Mutating an antibody Fv against a DUF3617 family protein

The target was a DUF3617 family protein from Pseudomonadota. Its site spanned helices, strands and neighbouring loops, and mixed hydrophobic side chains with charged ones.

Target sequence: MNRNRIHNMLAFCILAMTTQTGIAASNSIPEVSQVRGLLLSAIESKSGTADAWLVGPMAQKLRAETQAPDGTKVRATVSTVAEIRPGCKRLRLILAMPSHKMLTRNGTHEAFQMAYELNLCRDGQPPQVSSVGLEKTP

The binder was an antibody Fv, which started as: VH: QVQLVQSGAEVKKPGASVKVSCKAFGYLSDFDKIHWVRQAPGQGLEWVGWIIIDFGQTNYAQKFQGRVTMTRDTSISTAYMELSRLRSDDTAVYYCARSGGYFFNFQIWGQGTMVTVSS VL: DIQMTQSPSSVSASVGDRVTIACRASESIRIVLNWYQQRPGKAPQLLIYAANRLQSGVPSRFSGSGSGTDFTLTINSLQPEDFATYYCQQSDKDPTTFGGGTKLEIK

Predicted structure:
Amino acid sequence: MNRNRIHNMLAFCILAMTTQTGIAASNSIPEVSQVRGLLLSAIESKSGTADAWLVGPMAQKLRAETQAPDGTKVRATVSTVAEIRPGCKRLRLILAMPSHKMLTRNGTHEAFQMAYELNLCRDGQPPQVSSVGLEKTP
Amino acid sequence: QVQLVQSGAEVKKPGASVKVSCKAFGYLSDFDKIHWVRQAPGQGLEWVGWIIIDFGQTNYAQKFQGRVTMTRDTSISTAYMELSRLRSDDTAVYYCARSGGYFFNFQIWGQGTMVTVSS
Amino acid sequence: DIQMTQSPSSVSASVGDRVTIACRASESIRIVLNWYQQRPGKAPQLLIYAANRLQSGVPSRFSGSGSGTDFTLTINSLQPEDFATYYCQQSDKDPTTFGGGTKLEIK
Repeated sequence: MNRNRIHNMLAFCILAMTTQTGIAASNSIPEVSQVRGLLLSAIESKSGTADAWLVGPMAQKLRAETQAPDGTKVRATVSTVAEIRPGCKRLRLILAMPSHKMLTRNGTHEAFQMAYELNLCRDGQPPQVSSVGLEKTP
Repeated sequence: QVQLVQSGAEVKKPGASVKVSCKAFGYLSDFDKIHWVRQAPGQGLEWVGWIIIDFGQTNYAQKFQGRVTMTRDTSISTAYMELSRLRSDDTAVYYCARSGGYFFNFQIWGQGTMVTVSS
Repeated sequence: DIQMTQSPSSVSASVGDRVTIACRASESIRIVLNWYQQRPGKAPQLLIYAANRLQSGVPSRFSGSGSGTDFTLTINSLQPEDFATYYCQQSDKDPTTFGGGTKLEIK
């Protein structure tokens, strides 16, 4: 069960504050109800990554559609695939339910995951430079 | 409870462009897609592309690459589809539809917008 | 792109009949197949997703089956409101693609 979708996305400059990261400061993985802030955190982090539990309506819908037991945890992880320009990255988002196995295309039962790739810019502008800087150059 | 409401019918001449709107009422998750699907008179459903309103990301059917542009206005939860260099065979009802979740089925459809291209 | 082939393209039937509509994918789509009903002059409406799961509010006389490449929609005890066009759709791979439709007409 592997639905990899690769998508180009334009950026929003919305920052979700978390008190927890996977670096030296924290033992707990934060929870998010939307992935936008998590994606932006990955752009701003030195590691180019971000990690959270997905909660709320998006996680509930995913559990229902995959017939996962109520309360099955959904993990959202973000990694950087490429730098496009300063403040803009191509990101990979994986949504996973490690405790919920599903039939894959190859006929095996594997823990659920979905992957997205998107281009996201911190400044909310398109990843292409042509429209962003030209009108504002002093 | 999500509802999609589209702009009204359009009549255009060959070579012109048309821009159809689709306003979403209710909750959309971060990766919910607004798809555009057209149906020529007496014909089946033809997928044109999708946009994610929150991120502005698009994906177009290869047939429409270079002629279709999908945009959005996040402040009013509205998606737009613009089709340029219109031909008579672009005459169709254009639907928007929302998909989300794992199976990407189209649970909610707009009412459709008739676009007529005639000389 | 994955091509979706529906058969038959049209069928005539009477109220109370059982009707089966077939949908074949050009390559495996696992169970990621959806069925839509479109009444004349209306937008399509989702009937079945994931091959065999009824959308909320859909009468139990509708059922779906299949996996891989071969799928069916079955309507038991046809009702007057079921005379419409039916479309299958795969959403396993981009781009999503529709079958050509099956028009169900009253005999």

All structures and changes in binding described here were computed, and none was measured. Numbering runs sequentially along each chain and follows no antibody scheme.

At the start, heavy-chain D30 and F31 in CDR-H1 lay against target V35, and heavy-chain F55 in CDR-H2 reached target R36 and L39. Heavy-chain Y102 and F103 in CDR-H3 met the target helix bearing E65, as did light-chain R53. Light-chain D92 formed a salt bridge with target R105.

Design 1. The mutation was heavy-chain I to V at position 52, and predicted affinity stayed about level with the starting design, which remained the running best. In CDR-H2, the isoleucine had rested against target M9. Valine, one carbon smaller, made no lasting contact, and the pose shifted, breaking other contacts with target M9 and R5. These contacts apparently contributed little.

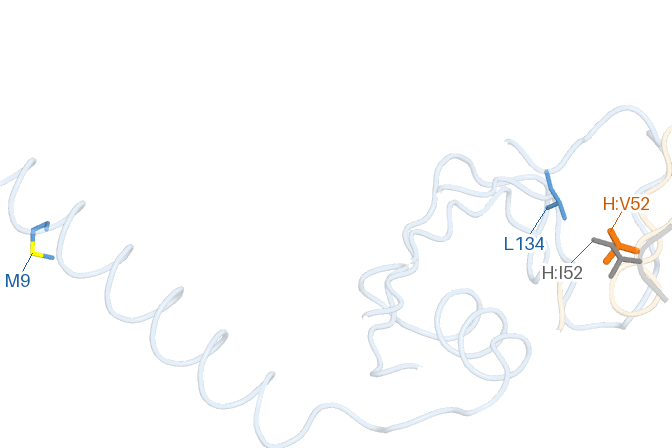
Heavy-chain I to V at position 52, with the old side chain in gray, the new one in orange, and target M9 and L134 in blue. These views use one predicted model apiece and draw its polar contacts as dashes; the text follows the consensus of the predictions, so the two can differ.

Design 2. Three heavy-chain mutations came together: Q to Y at position 57, Y to L at position 102 and F to N at position 103. This variant was predicted to perform far worse against the target than the running best. Heavy-chain Q57 had touched target N8 and M9, Y102 had lain against target R3, E65, T66, F112 and M114, and F103 had met target E65. The variant could not be placed reliably, so its contacts were unknown. Losing two aromatic rings from CDR-H3 was a plausible cause, but no mutation could be singled out.

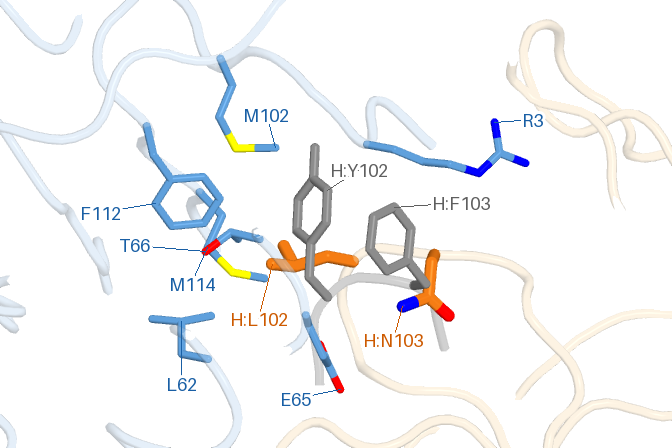
Heavy-chain Y to L at position 102 and F to N at position 103, with target R3, E65, T66, F112 and M114.

Design 3. Carrying heavy-chain Q to D at position 57, the modelled complex appeared about as stable as the running best. The CDR-H2 glutamine had leaned on target N8 and M9, whereas the shorter, charged aspartate only grazed target E117, L118 and N119 in a shifted pose. Other contacts with target M9 and R5 again disappeared at no evident cost.

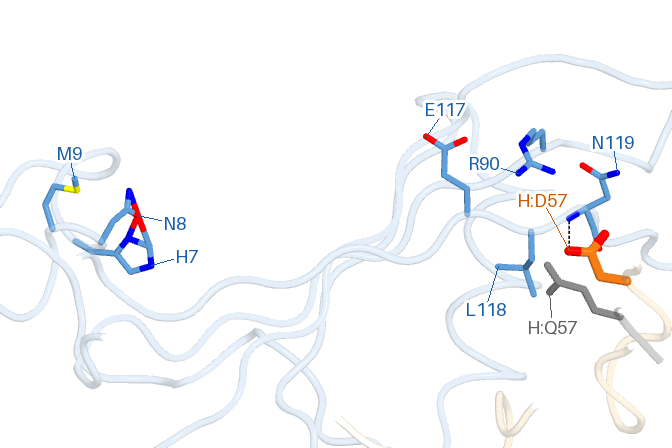
Heavy-chain Q to D at position 57, with target N8, M9, E117, L118 and N119.

Design 4. Heavy-chain D to E at position 30 and F to T at position 55, with light-chain S to N at position 28, gave a loss in predicted affinity. Heavy-chain D30 had hydrogen-bonded to the backbone of target V35 and R36, and heavy-chain F55 had covered target M9, R36 and L39. Light-chain S28 had made a backbone hydrogen bond to target R105. No dependable pose emerged. A small, polar threonine probably could not replace the ring's packing, although that change was not tested alone.

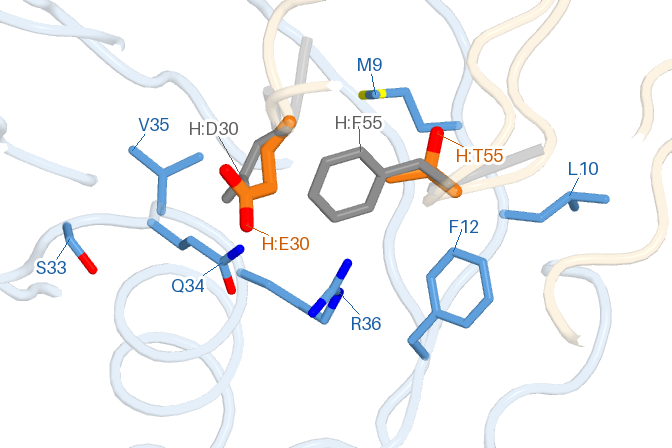
Heavy-chain D to E at position 30 and F to T at position 55, laid onto the earlier design's pose, with target M9, Q34, V35 and R36.

Design 5. This variant combined heavy-chain I to W at position 53 with light-chain S to R at position 28 and S to D at position 91. It was predicted to perform worse than the running best. Heavy-chain I53 had held no steady contact, while backbone hydrogen bonds had joined light-chain S28 to target R105 and light-chain S91 to target R3 and R5. The new pose was too uncertain to show whether the added bulk or the new charges were responsible.

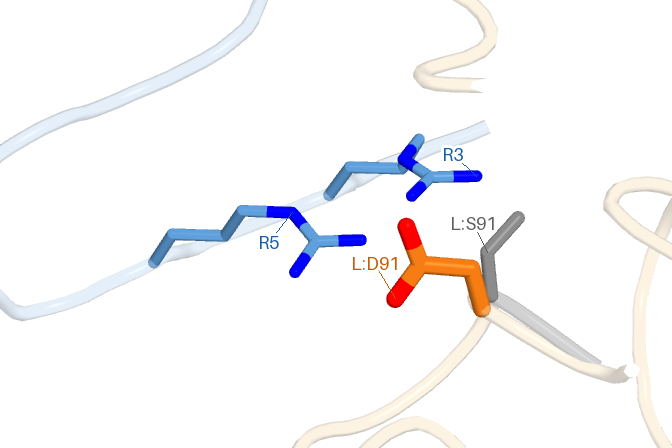
Light-chain S to D at position 91, laid onto the earlier design's pose, with target R3 and R5.

Design 6. With heavy-chain I to N at position 53 and F to I at position 104, plus light-chain R to G at position 30, the modelled complex appeared about as stable as the running best. The pose shifted, and heavy-chain position 53 still had no regular partner. Heavy-chain position 104 exchanged target R5 and M114 for H7. The glycine gave up packing against target M1 and R105, but also removed a positive charge near target R3 and R105, so losses and gains may have cancelled.

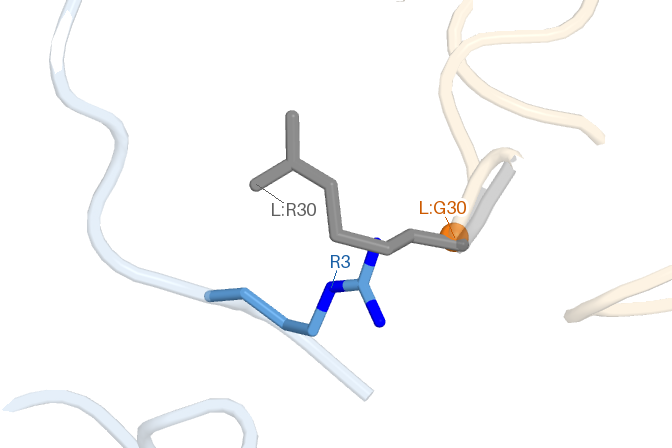
Light-chain R to G at position 30, with the old binder laid onto the new pose beside target R3.

Design 7. Light-chain V to F at position 32 brought a gain in predicted affinity, and this design became the running best. The CDR-L1 valine had only brushed target R3, and the larger phenylalanine made no persistent contact. As the pose shifted, heavy-chain F31 and I52 left target M9, and light-chain S91 lost its hydrogen bond to target R5. The contacts did not explain the gain.

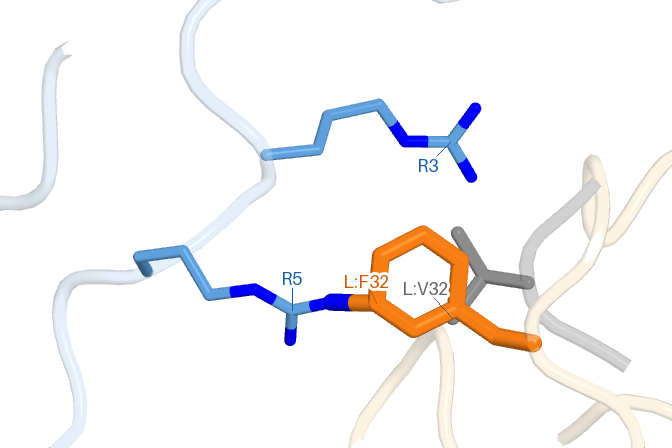
Light-chain V to F at position 32, with target R3 and R5.

Design 8. Against the target, the variant with heavy-chain Q to M at position 57 was predicted to perform worse than the running best. By now the glutamine had no steady partner. Methionine packed against target N8 and L118, and the altered pose also brought heavy-chain F31 to target L118. Added contact thus did not ensure improvement, and the reason for the loss was unclear.

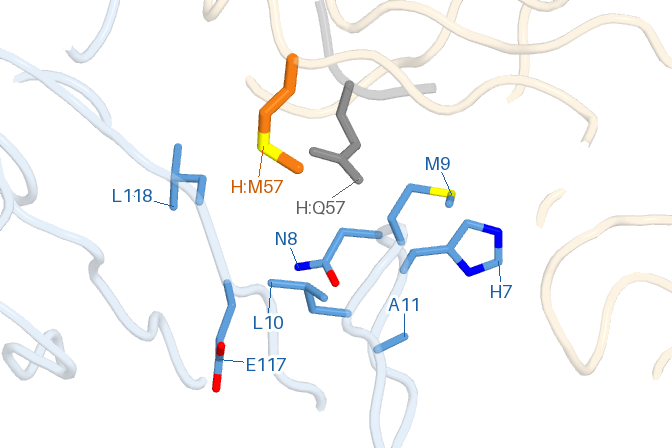
Heavy-chain Q to M at position 57, with target N8, M9, E117 and L118.

Design 9. Carrying light-chain R to N at position 53, the modelled complex appeared far less stable than the running best. The CDR-L2 arginine had hydrogen-bonded to the backbone of target E65 and lain along target Q67. Asparagine bonded to Q67 instead. The pose moved, heavy-chain Y102 left target T66, and the salt bridge from light-chain D92 to target R105 broke. Arginine's long reach to the backbone at the helix end probably helped hold both chains in place.

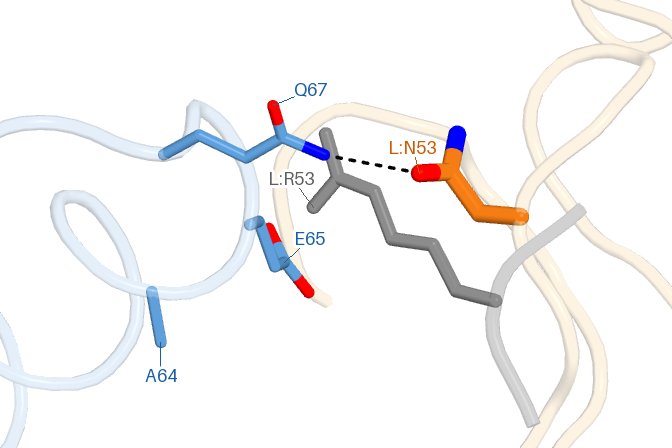
Light-chain R to N at position 53, with target A64, E65 and Q67.

Design 10. Heavy-chain F to L at position 31 produced a large gain in predicted affinity and joined light-chain F32 in the new running best. The phenylalanine had sat among target V35, L93 and Y116. Leucine kept those contacts and added target M58. Heavy-chain D30 also gained a backbone hydrogen bond to target Q34, and heavy-chain Q57 bonded to the backbone of target N119. The smaller, branched side chain seemed to fit this hydrophobic patch better, perhaps letting nearby polar groups settle within bonding distance.

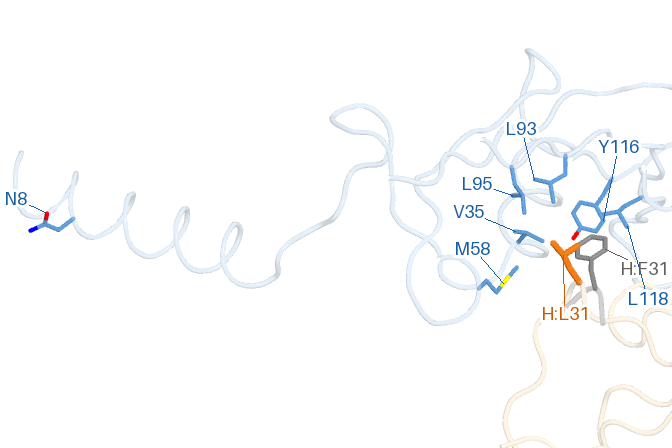
Heavy-chain F to L at position 31, with target V35, M58, L93 and Y116.

Design 11. The variant with heavy-chain F to L at position 103 was predicted to perform on par with the running best, which stayed unchanged. Both side chains rested on target E65, and the leucine added a backbone hydrogen bond to it. An aromatic ring therefore seemed unnecessary at this CDR-H3 position.

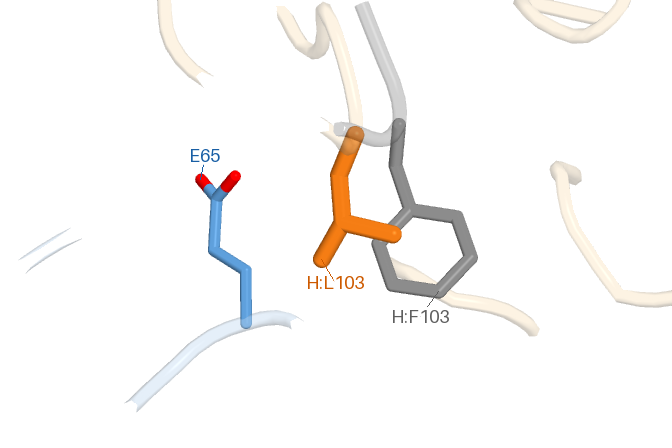
Heavy-chain F to L at position 103, with target E65.

Design 12. With heavy-chain G to S at position 100, plus light-chain R to E at position 30 and F to D at position 32, the modelled complex appeared less stable than the running best. The glycine had skimmed target K61, and serine skimmed both K61 and E65. Glutamate kept the packing against target R105 without the like charge, and aspartate formed a salt bridge with target R5 where phenylalanine had no steady partner. Heavy-chain Y102 gained target H7, while heavy-chain D54 lost its backbone hydrogen bond to target R36. Giving up the beneficial light-chain F32 may have outweighed the better charge pairing, but the mutations were not separated.

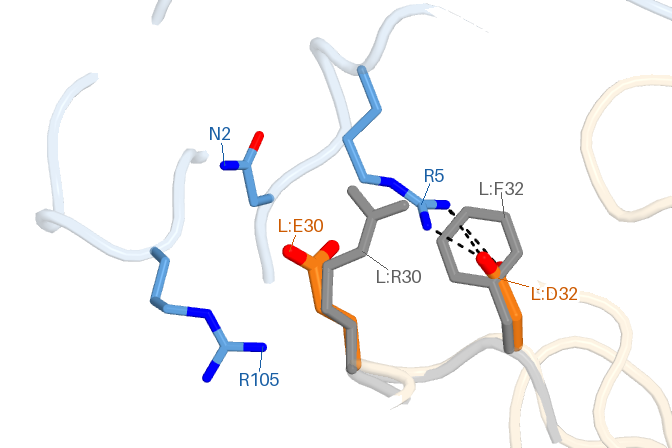
Light-chain R to E at position 30 and F to D at position 32, with the old binder laid onto the new pose beside target N2, R5 and R105.

Design 13. Light-chain R to V at position 30 left predicted affinity about the same. In a shifted pose, valine touched target R105 as arginine had, but without a positive charge. Removing that apparent repulsion was not enough to displace the running best.

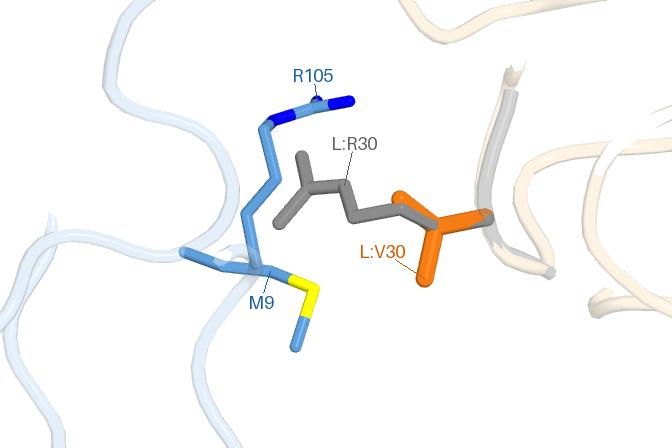
Light-chain R to V at position 30, with the old binder laid onto the new pose beside target M9 and R105.

Design 14. The heavy-chain mutations were D to T at position 54, N to D at position 59 and Q to D at position 107. The variant was predicted to perform about as well as the running best. Threonine replaced a backbone hydrogen bond to target R36 with packing against it. Heavy-chain position 59 remained without a steady contact, and position 107 lost only a faint touch on target K61. These modest changes were consistent with the level outcome.

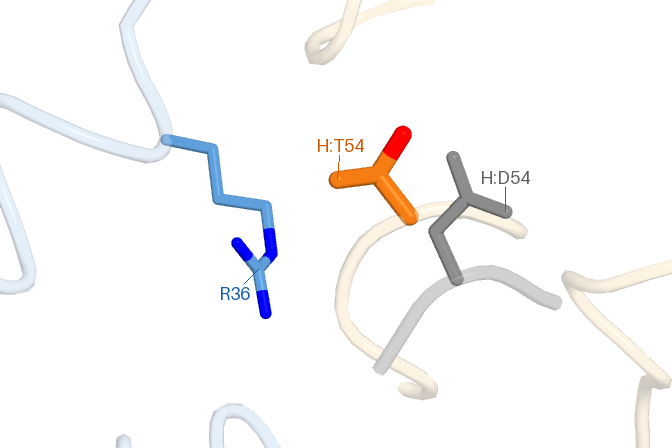
Heavy-chain D to T at position 54, with target R36.

Design 15. Carrying heavy-chain F to L at position 103 and F to R at position 104, with light-chain R to W at position 30, the modelled complex appeared more stable than the running best and replaced it. The pose shifted, and leucine again added a backbone hydrogen bond to target E65. Heavy-chain position 104 left target M114, and its arginine only just reached target E65. Light-chain R30 had met target R105 alone, whereas the broad, uncharged tryptophan spread across target L103, T104 and R105. Since the leucine alone had been neutral, the gain probably involved one or both of the other mutations, but their shares were unknown.

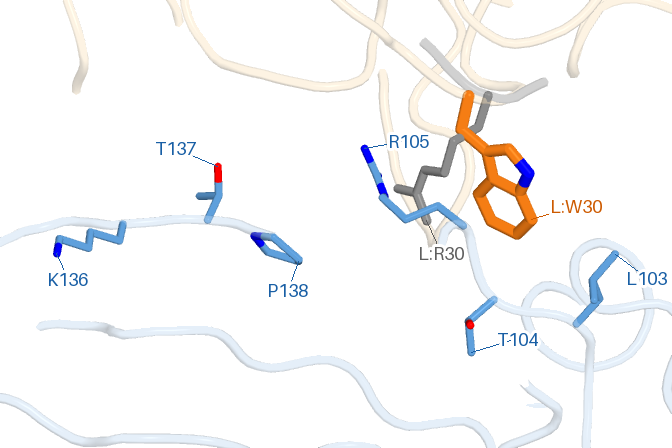
Light-chain R to W at position 30, with target L103, T104 and R105.

Design 16. Heavy-chain D to E at position 30 and Q to E at position 57, with light-chain S to A at position 91, gave a predicted affinity similar to the running best. Heavy-chain E30 kept the hydrogen bonds to the backbone of target V35 and R36 but lost the one to Q34. Heavy-chain E57 traded a bond to the backbone of target E117 for a salt bridge with target R90. Light-chain position 91 had no steady contact either way. Elsewhere, heavy-chain L28, S29 and L31 lost target Q34, M58 and L93, respectively, which may have offset the new salt bridge.

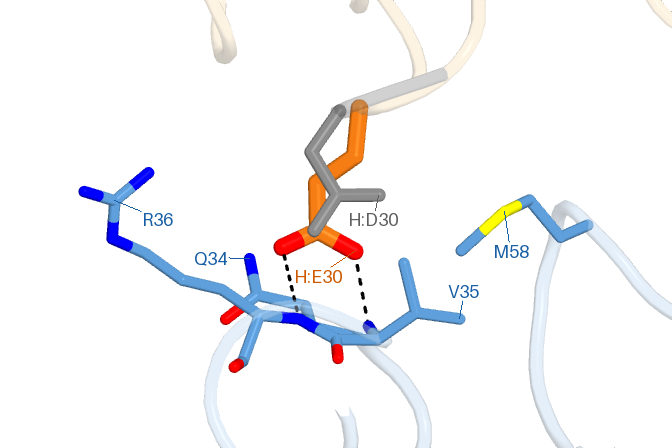
Heavy-chain D to E at position 30, with target Q34, V35, R36 and M58.

Design 17. The variant with heavy-chain Y to M at position 27 was predicted to perform on par with the running best. The CDR-H1 tyrosine had lain against target P57, while methionine found no lasting partner. The pose shifted, and heavy-chain L31 lost target M58, suggesting that neither contact was essential.

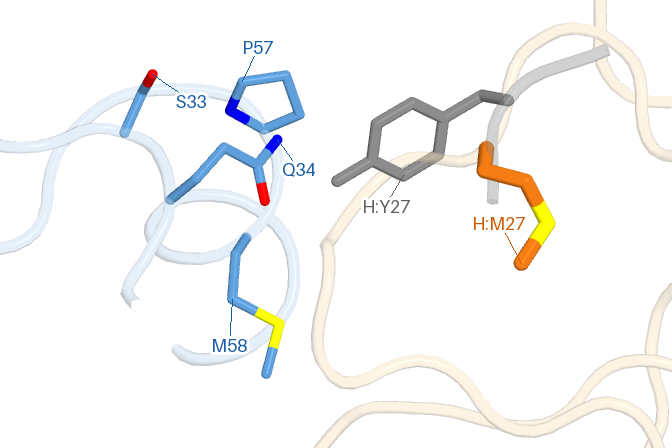
Heavy-chain Y to M at position 27, with target S33, Q34, P57 and M58.

The overall best was design 15, predicted to bind far better than the start. It carried heavy-chain L31, L103 and R104 together with light-chain W30 and F32.

Final sequence: VH: QVQLVQSGAEVKKPGASVKVSCKAFGYLSDLDKIHWVRQAPGQGLEWVGWIIIDFGQTNYAQKFQGRVTMTRDTSISTAYMELSRLRSDDTAVYYCARSGGYLRNFQIWGQGTMVTVSS VL: DIQMTQSPSSVSASVGDRVTIACRASESIWIFLNWYQQRPGKAPQLLIYAANRLQSGVPSRFSGSGSGTDFTLTINSLQPEDFATYYCQQSDKDPTTFGGGTKLEIK

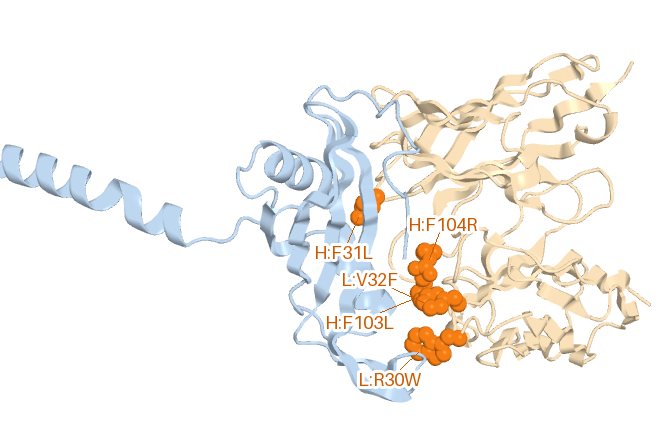
The whole final complex, with the target in pale blue, the binder in pale orange and the side chains that differ from the start as orange spheres.

The predictions favored leucine over phenylalanine at heavy-chain position 31, set into the hydrophobic patch around target V35, L93 and Y116. Beside it, either aspartate or glutamate at heavy-chain position 30 could bond to the target backbone. Heavy-chain F55 covered target R36, L39, L118 and L120, and heavy-chain Y102 covered target E65, T66 and F112. Both rings looked worth keeping, although they were only replaced alongside other mutations. Heavy-chain position 103 accepted leucine or phenylalanine.

On the light-chain side, the predictions favored a long hydrogen-bond donor, arginine, at position 53 to reach the backbone of target E65, and phenylalanine at position 32 for reasons the contacts did not reveal. Tryptophan at light-chain position 30 was favored in company with heavy-chain L103 and R104, and light-chain D92 supplied an acidic partner for target R105. The clearest changes to avoid were shortening light-chain R53 to asparagine and placing methionine at heavy-chain position 57, where glutamine and acidic side chains were tolerated.